User: How does an antibody grip a surface where charged side chains lie among hydrophobic and aromatic ones, spread over strands and helices? The target is holo-[acyl-carrier-protein] synthase from Orientia tsutsugamushi, and the binder is an Fv.

Target: MIYGIGTDIIHIPRIEQLINKYSTKFINRILGKNEITIYQSLSIKQQTNFVAKRFAGKESVAKAIGTGITSSLLLRDIEILNNNLGKPIVYIPNAAKILLNNIKLTEYKIDISLSDDYPLAIAFTVISASI

Starting binder: VH: EVQLVESGGGLVQPGGSLRLSCAASGFTISDVGMNWVRQAPGKGLEWVGQITSTDDGGTTHYAESVKGRFTISRDDSKNSLYLQMNSLKTEDTAVYYCARDSLEYGSGILYWGQGTTVTVSS VL: DIVMTQTPLSLSVTPGQPASISCKSSQSLERPADKYALNWVLQKPGQSPQRLIYEASLRDSGVPDRFSGSGSGTDFTLKISRVEAEDVGVYYCMQNYKGYTFGQGTKLEIK

A model of the two together, with the target as the first chain:
Amino acid sequence: MIYGIGTDIIHIPRIEQLINKYSTKFINRILGKNEITIYQSLSIKQQTNFVAKRFAGKESVAKAIGTGITSSLLLRDIEILNNNLGKPIVYIPNAAKILLNNIKLTEYKIDISLSDDYPLAIAFTVISASI
Amino acid sequence: EVQLVESGGGLVQPGGSLRLSCAASGFTISDVGMNWVRQAPGKGLEWVGQITSTDDGGTTHYAESVKGRFTISRDDSKNSLYLQMNSLKTEDTAVYYCARDSLEYGSGILYWGQGTTVTVSS
Amino acid sequence: DIVMTQTPLSLSVTPGQPASISCKSSQSLERPADKYALNWVLQKPGQSPQRLIYEASLRDSGVPDRFSGSGSGTDFTLKISRVEAEDVGVYYCMQNYKGYTFGQGTKLEIK
């Protein structure tokens, strides 16, 4: 059963402008600590795409949950990290899991796809439950 | 509903072989990690090994105590998990549980079968 | 391998009284998003194991709210606020950070 879906499109130049204007302040609002480690290892061009994909990805996750980004679900609290095969894996905070449990969604899977083709980055999230 | 039914347990002599089966229903076995966990009489739980989902590469992993002697496989057409046990030792005597990971990535084992008993003795 | 150490290994508790079980891991179980790869599993007499708590603190569906999990890093605790007769069994902590490893188990009995 599909519980929810979310998609988000972001303009990469907008992310570049925000990075240039706010630097680490912006990055710390968007990325979690494990994502910051990856970000710091990337070239400047790769950094902008990484942040744009993560921004779009986290917005799409929040939409699929059904709340959007809120005081109980911050962008930096969602982490999107690749497994050994390069598949993006979504980690949501306990507060978000409590929200899902409150609506009786006790076993679920979150799948995400990320893509970019300058000047756009796109993300698509599906939350499915066991039947 | 999710169901896991183990079979194939029995009495076997040391050095012998035995194949355990776990019939799964209510889900597609290749979509999730599958485990074998055993419990020797009067002892605690011991993880034996797993086969990962197809999305995670379908790789097998084993506890050191069984590596080289036990083989985990699955048959997607029968929706079944298998444990081939070779060169059995008396310390392999246990109840063997089939166990399914949660669909939620990284949350651990959620469903357990009823177990099948393996006795290795002369 | 990650070693899981439980204390105590045995508890005898008067009904209605609290119980507490400690679990220590040989390395941190922290995952992204403030999650911990730690489960609590109960095996009642004559039954298969059943999961109670995942990610250190999240109760599975149908688990009474008198069960609570807490902890971080390497130190974790399962608490039962008021022990009932149906809580008898063996409690295991299990790490799922890298492979799976169980603690030795804690046998809970009623006085």
């Amino acid at each position: 059963m599909i519980y929810g879906i979310g998609t988000d499109i972001i303009h990469i130049p907008r992310i570049e402008q925000l990075i240039n204007k706010y630097s680490t302040k912006f990055i710390n609002r968007i990325l979690g600590k494990n994502e910051i480690t990856i970000y710091q290892s990337l070239s400047i061009k790769q950094q902008t795409n990484f942040v744009a994909k993560r921004f779009a990805g986290k917005e799409s996750v929040a939409k699929a949950i059904g709340t959007g980004i809120t005081s109980s679900l911050l962008l930096r609290d969602i982490e999107i990290l690749n497994n050994n095969l390069g598949k993006p894996i979504v980690y949501i905070p306990n507060a978000a899991k409590i929200l899902l449990n409150n609506i009786k969604l006790t076993e679920y899977k979150i799948d995400i796809s990320l893509s970019d083709d300058y000047p756009l980055a796109i993300a698509f999230t599906v939350i499915s439950a066991s039947i | 509903e999710v169901q896991l039914v183990e079979s194939g347990g029995g009495l076997v002599q040391p050095g012998g072989s035995l194949r355990l089966s776990c019939a799964a229903s209510g889900f597609t076995i290749s979509d999730v990690g599958m485990n074998w966990v055993r419990q020797a009489p009067g002892k605690g739980l011991e993880w034996v090994g797993q086969i990962t989902s197809t999305d995670d590469g379908g790789t097998t992993h084993y506890a050191e105590s069984v590596k080289g002697r036990f083989t985990i496989s699955r048959d997607d057409s029968k929706n079944s998990l298998y444990l081939q046990m070779n060169s059995l030792k008396t310390e392999d005597t246990a109840v063997y549980y089939c166990a399914r990971d949660s669909l939620e990535y990284g949350s651990g084992i959620l469903y357990w079968g009823q177990g099948t008993t393996v006795t290795v003795s002369s | 391998d990650i070693v899981m150490t439980q204390t105590p290994l045995s508890l005898s508790v008067t009904p209605g009284q609290p119980a507490s079980i400690s679990c220590k891991s040989s390395q941190s179980l922290e995952r992204p998003a403030d999650k911990y790869a730690l489960n609590w599993v109960l095996q009642k007499p004559g039954q298969s194991p059943q999961r109670l708590i995942y990610e250190a603190s999240l109760r599975d569906s149908g688990v009474p709210d008198r069960f609570s999990g807490s902890g971080s890093g390497t130190d974790f605790t399962l608490k039962i606020s008021r022990v009932e007769a149906e809580d008898v069994g063996v409690y295991y902590c299990m790490q799922n950070y890298k492979g799976y490893t169980f603690g030795q188990g804690t046998k809970l009995e009623i006085k």

Expert: It has to cover the nonpolar groups while giving partners to any polar groups it takes out of water. All structures and binding outcomes here are computed, not measured. Numbering is sequential along each chain, with no antibody scheme. Each mutant is built on and compared with the incumbent, the best design so far.

User: Imagine a mutant differing only by heavy-chain L103Y and light-chain P32I. How does its affinity compare?

Expert: Predicted affinity is comparable, so the start remains the incumbent. Heavy-chain Tyr103 trades a backbone hydrogen bond to target Glu107 for wider packing and a bond to Ser130. Light-chain residue 32 leaves target Leu81 and Tyr91 for Asn34. The pose shifts, and gains and losses may cancel.

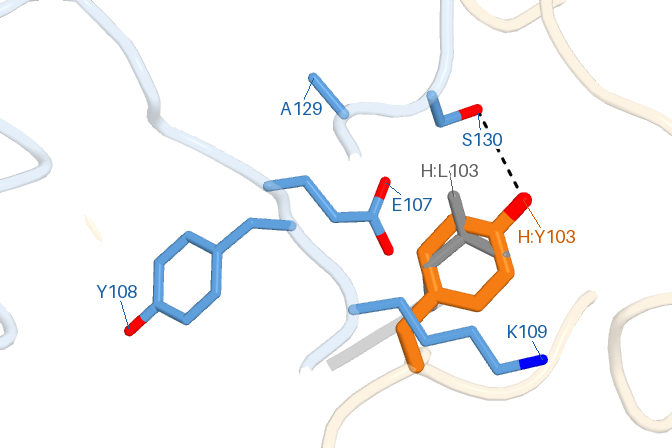
Heavy-chain L103Y near target Glu107 and Ser130, with the old side chain gray, the new one orange and target residues blue. Here and below, any dashes link polar atoms that lie close in one sampled model; some don't hold up in repeat predictions, and the text doesn't count them.

User: Should I expect heavy-chain E104Q with light-chain Y97L to leave binding intact, or change it?

Expert: Expect a change for the better, and both replacements carry forward. Heavy-chain Gln104 gives up glutamate's salt bridge to target Lys97 but keeps its backbone pairing and packing with Tyr108. A neutral amide may be cheaper to bury. Light-chain residue 97 has no steady contact before or after, though it could contribute indirectly.

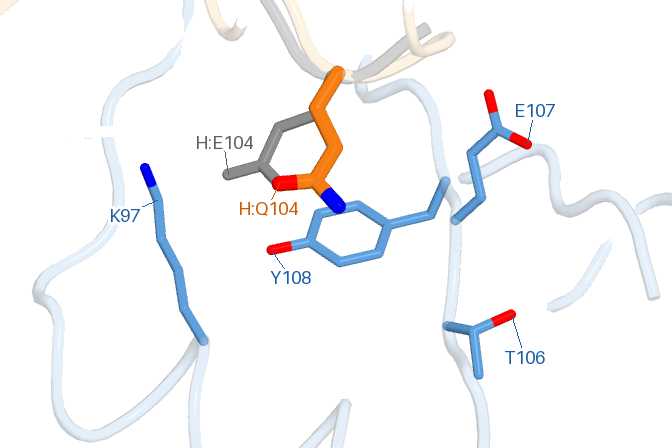
Heavy-chain E104Q near target Lys97 and Tyr108.

User: After heavy-chain Y105W and L110H, does the antibody bind more or less avidly?

Expert: Far less avidly, the prediction says. In the incumbent, heavy-chain Tyr105 rests against target Ile89, and heavy-chain Leu110 against target Glu107. A larger ring or a polar histidine may fit poorly, but there is no reliable pose to inspect.

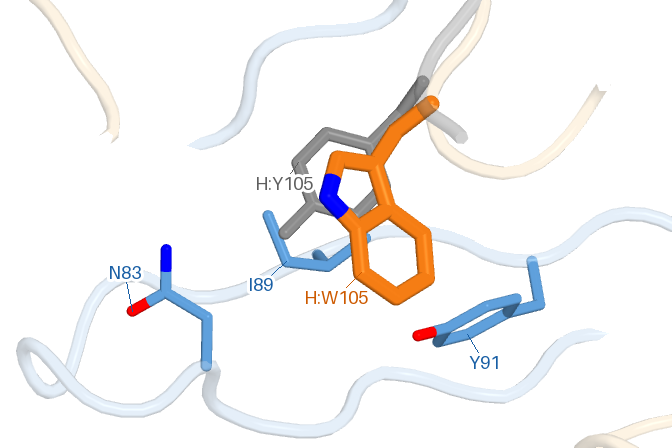
Heavy-chain Y105W near target Ile89 and Tyr91.

User: What's the binding outcome of heavy-chain L103M and Q104Y?

Expert: A large predicted reduction. Heavy-chain Met103 extends its packing from target Glu107 to Lys109, Ala129 and Ser130. The new tyrosine keeps the pairing with target Tyr108 and hydrogen-bonds to Lys97. Light-chain Leu58 leaves target Asn94, but the contacts hardly explain so large a drop.

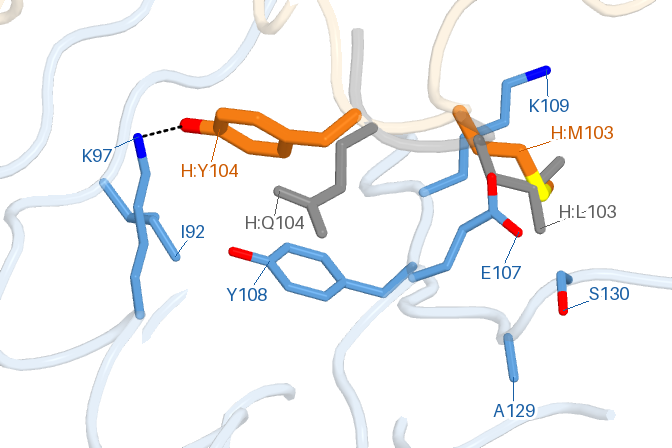
Heavy-chain L103M and Q104Y near target Lys97, Glu107 and Tyr108.

User: What happens to affinity when heavy-chain S102K and Y105E are introduced?

Expert: Predicted affinity falls. Heavy-chain Lys102 lies against target Glu107, which serine only grazes, but heavy-chain Glu105 loses the ring's contact with target Ile89. The backbone pairing with target Tyr108 also goes. A carboxylate is plausibly a poor neighbor for isoleucine.

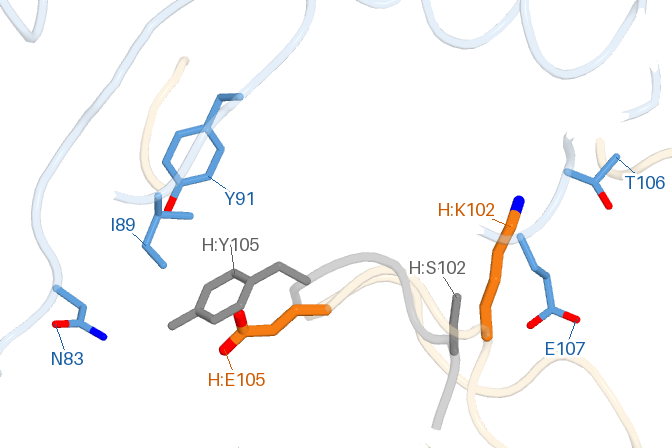
Heavy-chain S102K and Y105E near target Ile89 and Glu107.

User: Imagine the incumbent with heavy-chain D56Q and light-chain S61L. How does it compare?

Expert: Its computed affinity is lower. Heavy-chain residue 56 stays in marginal contact around target Lys87, and light-chain Leu61 sits against target Thr106 just as serine does. The contacts offer no clear cause.

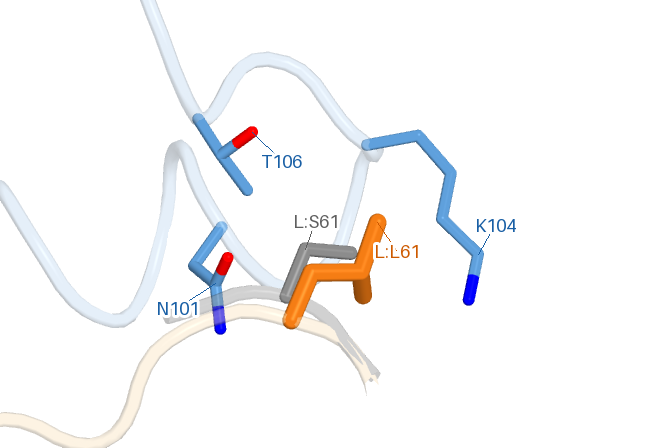
Light-chain S61L near target Asn101, Lys104 and Thr106.

User: Do heavy-chain D55Q and L103V leave binding intact?

Expert: They are predicted to change it for the worse. Heavy-chain residue 55 goes from a salt bridge with target Lys109 to a hydrogen bond. Heavy-chain Val103 still holds target Glu107, but heavy-chain Gln104 loses its backbone pairing. Either the missing charge or valine's branching near the backbone could be responsible.

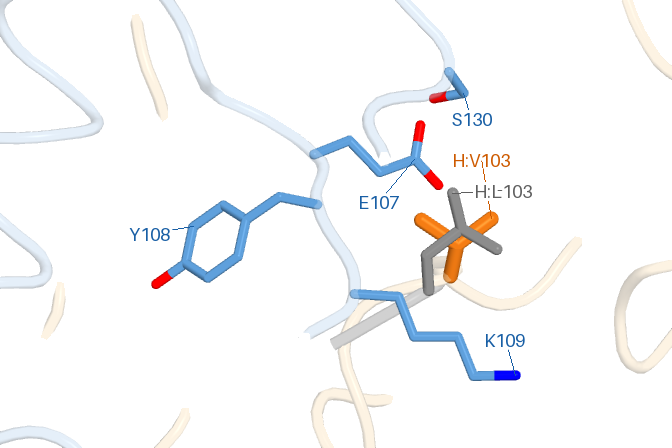
Heavy-chain L103V near target Glu107, Tyr108 and Lys109.

User: After heavy-chain R100N and S102K, is binding more or less avid?

Expert: Far less avid in the prediction, with no trustworthy pose. Heavy-chain Arg100 forms a salt bridge with target Glu107 in the incumbent. Short, neutral asparagine cannot do that, and a lysine replacing the marginal serine apparently fails to compensate.

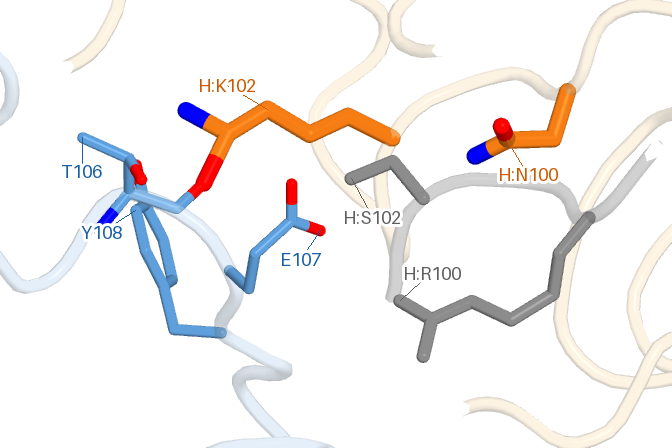
Heavy-chain R100N and S102K near target Glu107.

User: What's the outcome of heavy-chain Q104S with light-chain D34G?

Expert: A reduction in modelled binding. Heavy-chain Ser104 keeps the backbone pairing with target Tyr108 but lacks glutamine's packing there. Light-chain Gly34 forfeits aspartate's salt bridge to target Lys33. Both side chains shrink, and either loss could matter.

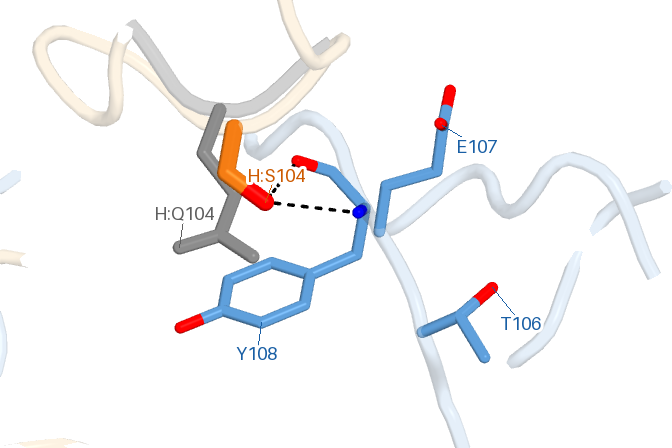
Heavy-chain Q104S near target Glu107 and Tyr108.

User: What happens to affinity with heavy-chain L103R and light-chain P32L?

Expert: Computed affinity falls. Heavy-chain Arg103 adds a hydrogen bond to target Ser130, and light-chain Leu32 turns proline's glancing contact into packing with target Asn34, Leu81 and Tyr91. However, the salt bridge to target Lys109 and the pairing with Tyr108 disappear. Arginine may sit uneasily near that lysine's positive charge.

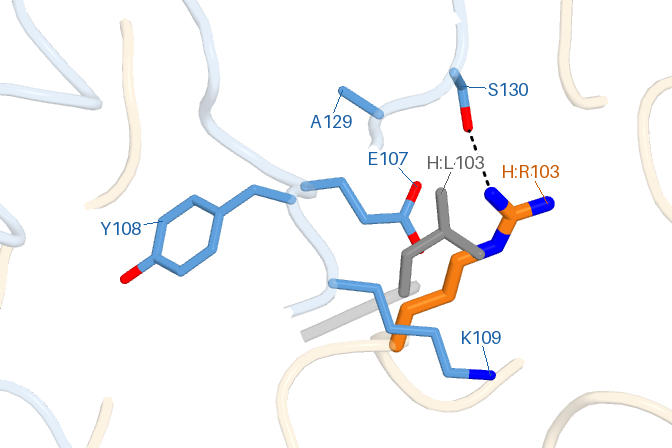
Heavy-chain L103R near target Glu107, Lys109 and Ser130.

User: Picture a mutant with heavy-chain R100K and light-chain A33L. How does its affinity compare?

Expert: It is predicted to be roughly unchanged, so the incumbent stays. Heavy-chain Lys100 preserves the salt bridge to target Glu107, suggesting that either positive side chain can serve. Light-chain Leu33 reaches beyond target Glu79 and Tyr91 to Asp77, Ile92 and Pro93, with no net benefit.

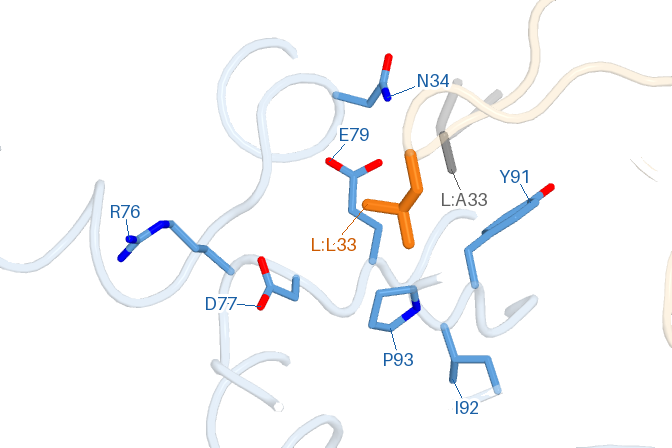
Light-chain A33L near target Asp77, Glu79 and Tyr91.

User: Should I expect light-chain P32L and A33K to change binding?

Expert: Expect a slight change for the better, making this the incumbent. Light-chain Leu32 again settles against target Asn34, Leu81 and Tyr91. Light-chain residue 33 leaves target Glu79 and Tyr91 for target Lys33 and Asn34, hydrogen-bonding to Asn34 and Thr37. Leucine's longer reach may help, but neither replacement is tested alone.

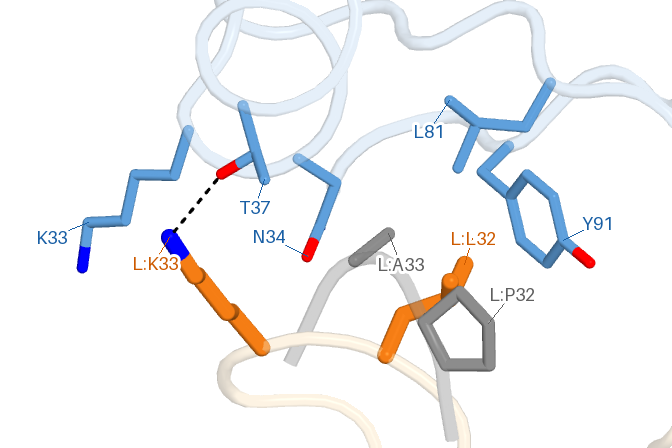
Light-chain P32L and A33K near target Asn34, Thr37 and Tyr91, with the old binder laid onto the new pose.

User: After heavy-chain D101Y and light-chain R31V, does it bind more or less avidly?

Expert: Far less avidly, by the prediction, and no dependable pose emerges. Heavy-chain Asp101 only brushes target Glu107, as light-chain Arg31 does target Tyr91, so direct contacts explain little. One or both may support the shape of their loops.

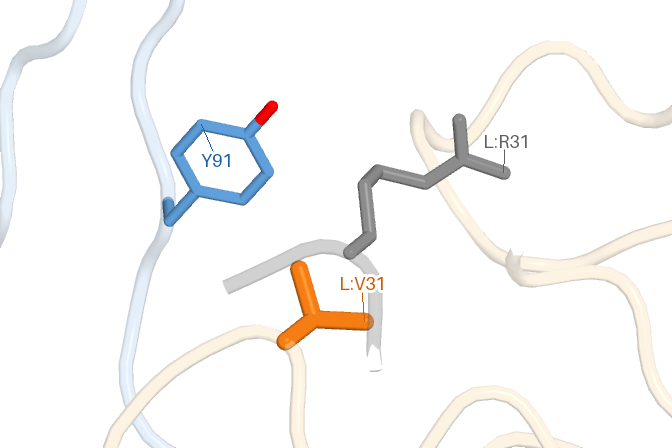
Light-chain R31V near target Tyr91.

User: What's the binding outcome of heavy-chain L103Y with light-chain L32I?

Expert: A predicted reduction. Heavy-chain Tyr103 exchanges packing with target Lys109 for Ser130, and light-chain Ile32 loses target Leu81. The same residues are neutral in the starting binder, but here isoleucine displaces a leucine that may fit better than the original proline.

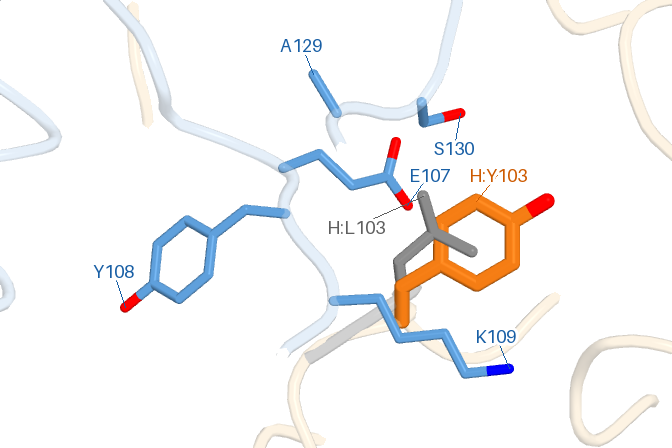
Heavy-chain L103Y near target Glu107, Lys109 and Ser130.

User: What happens to affinity when light-chain K33A and K35T are introduced?

Expert: Predicted affinity rises slightly, and both carry forward. The restored light-chain Ala33 loses lysine's contacts, while light-chain residue 35 leaves target Tyr91 and just grazes Asn94. Light-chain Tyr54 gains a hydrogen bond to target Asn101. Shedding positive charge near a lysine-rich surface may help, though the contacts do not settle it.

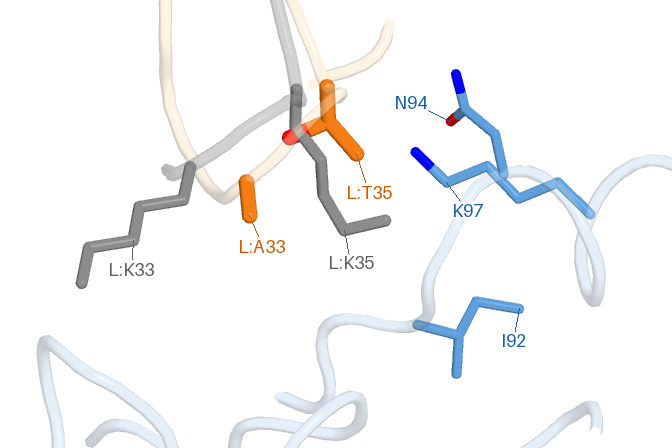
Light-chain K33A and K35T near target Ile92, Asn94 and Lys97, with the old binder laid onto the new pose.

User: Imagine adding only light-chain D34S and L58M. How does affinity compare?

Expert: Modelled affinity is comparable, and the incumbent stays. Light-chain Met58 covers target Asn94, Lys97 and Ile98 as leucine does, while light-chain Ser34 loses a backbone hydrogen bond to target Asn94. The pairing with target Tyr108 also goes, perhaps offset by gains such as a salt bridge between light-chain Glu30 and target Lys33.

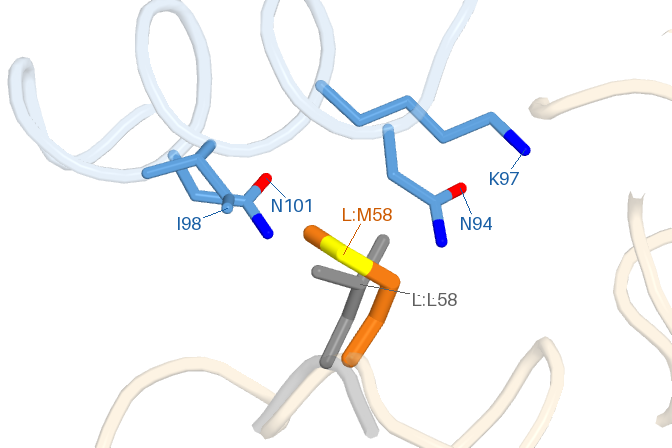
Light-chain L58M near target Asn94, Lys97 and Ile98.

User: Do heavy-chain S102H and light-chain D34L leave binding intact, or change it?

Expert: The predicted change is for the worse. Heavy-chain His102 presses against target Glu107 and Tyr108, and heavy-chain Gln104 swaps its pairing with target Tyr108 for bonds to the backbone of Val90 and Ile110. Light-chain Leu34 loses the bond to target Asn94. Histidine's bulk may be displacing the loop.

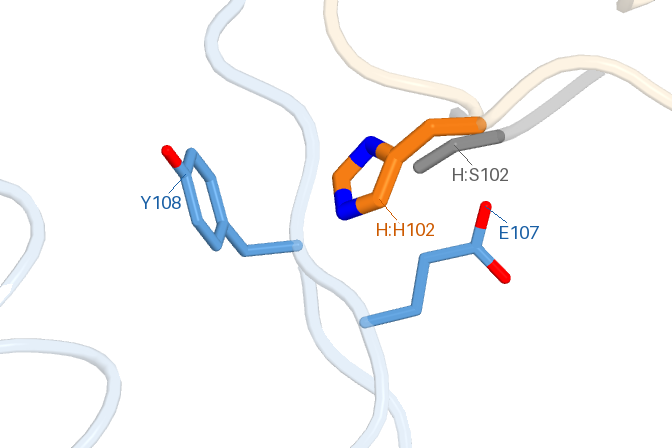
Heavy-chain S102H near target Glu107 and Tyr108.

User: After heavy-chain Y105F and light-chain R31L, is binding more or less avid?

Expert: It is predicted to be far less avid, without a credible pose. In the incumbent, heavy-chain Tyr105 lies against target Ile89 and Tyr91, and light-chain Arg31 also meets target Tyr91. The lost hydroxyl, the lost arginine or both could matter.

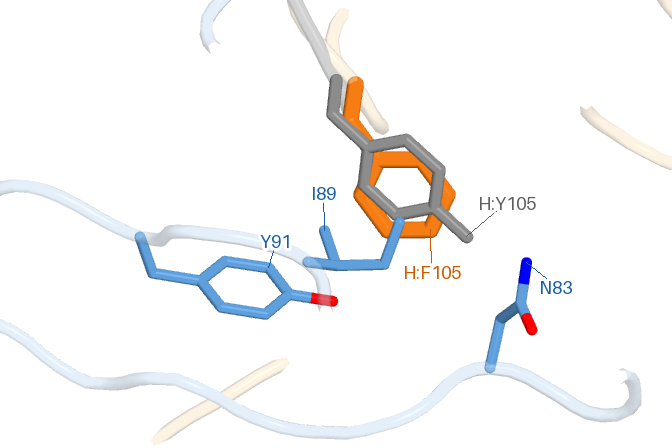
Heavy-chain Y105F near target Asn83, Ile89 and Tyr91.

User: Which design is best overall?

Expert: The one carrying heavy-chain E104Q and light-chain P32L, K35T and Y97L. Its predicted binding is far better than the start's, with moderate confidence in the modelled interface.

Final binder: VH: EVQLVESGGGLVQPGGSLRLSCAASGFTISDVGMNWVRQAPGKGLEWVGQITSTDDGGTTHYAESVKGRFTISRDDSKNSLYLQMNSLKTEDTAVYYCARDSLQYGSGILYWGQGTTVTVSS VL: DIVMTQTPLSLSVTPGQPASISCKSSQSLERLADTYALNWVLQKPGQSPQRLIYEASLRDSGVPDRFSGSGSGTDFTLKISRVEAEDVGVYYCMQNLKGYTFGQGTKLEIK

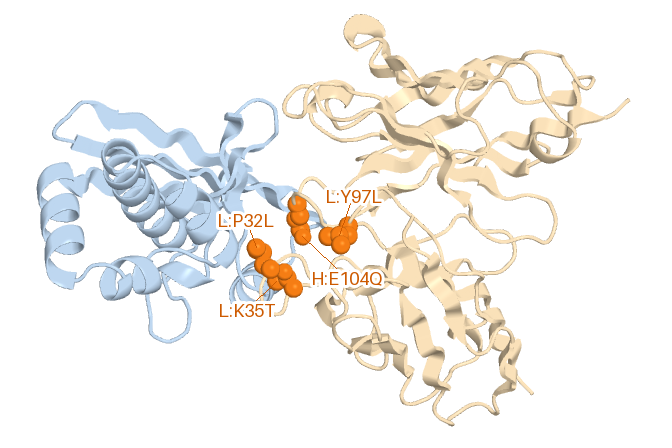
The whole final complex, with the target pale blue, the binder pale orange and side chains that differ from the start as orange spheres.

User: What does this target want from a binder?

Expert: The predictions favor a heavy-chain loop lying along the target strand from Glu107 to Lys109. On the heavy chain, that means arginine or lysine at 100 to pair with target Glu107, a small serine at 102, leucine at 103 and 110, glutamine at 104 against target Tyr108, and tyrosine at 105 over target Ile89 and Tyr91.

On the light chain, they favor Arg31 and Leu32 beside target Tyr91, neutral threonine at 35, glutamate at 55 opposite target Lys97, and leucine or methionine at 58 against the helix bearing target Ile98.

They disfavor mutants that remove the charge at heavy-chain 100, enlarge heavy-chain Ser102, put tyrosine or serine at heavy-chain 104, or replace heavy-chain Tyr105 or light-chain Arg31. Because replacements come in pairs, each preference is an inference. Extra contacts alone are a poor guide: the predictions favor modest adjustments of charge and shape that preserve the grip around target Glu107 and Tyr91.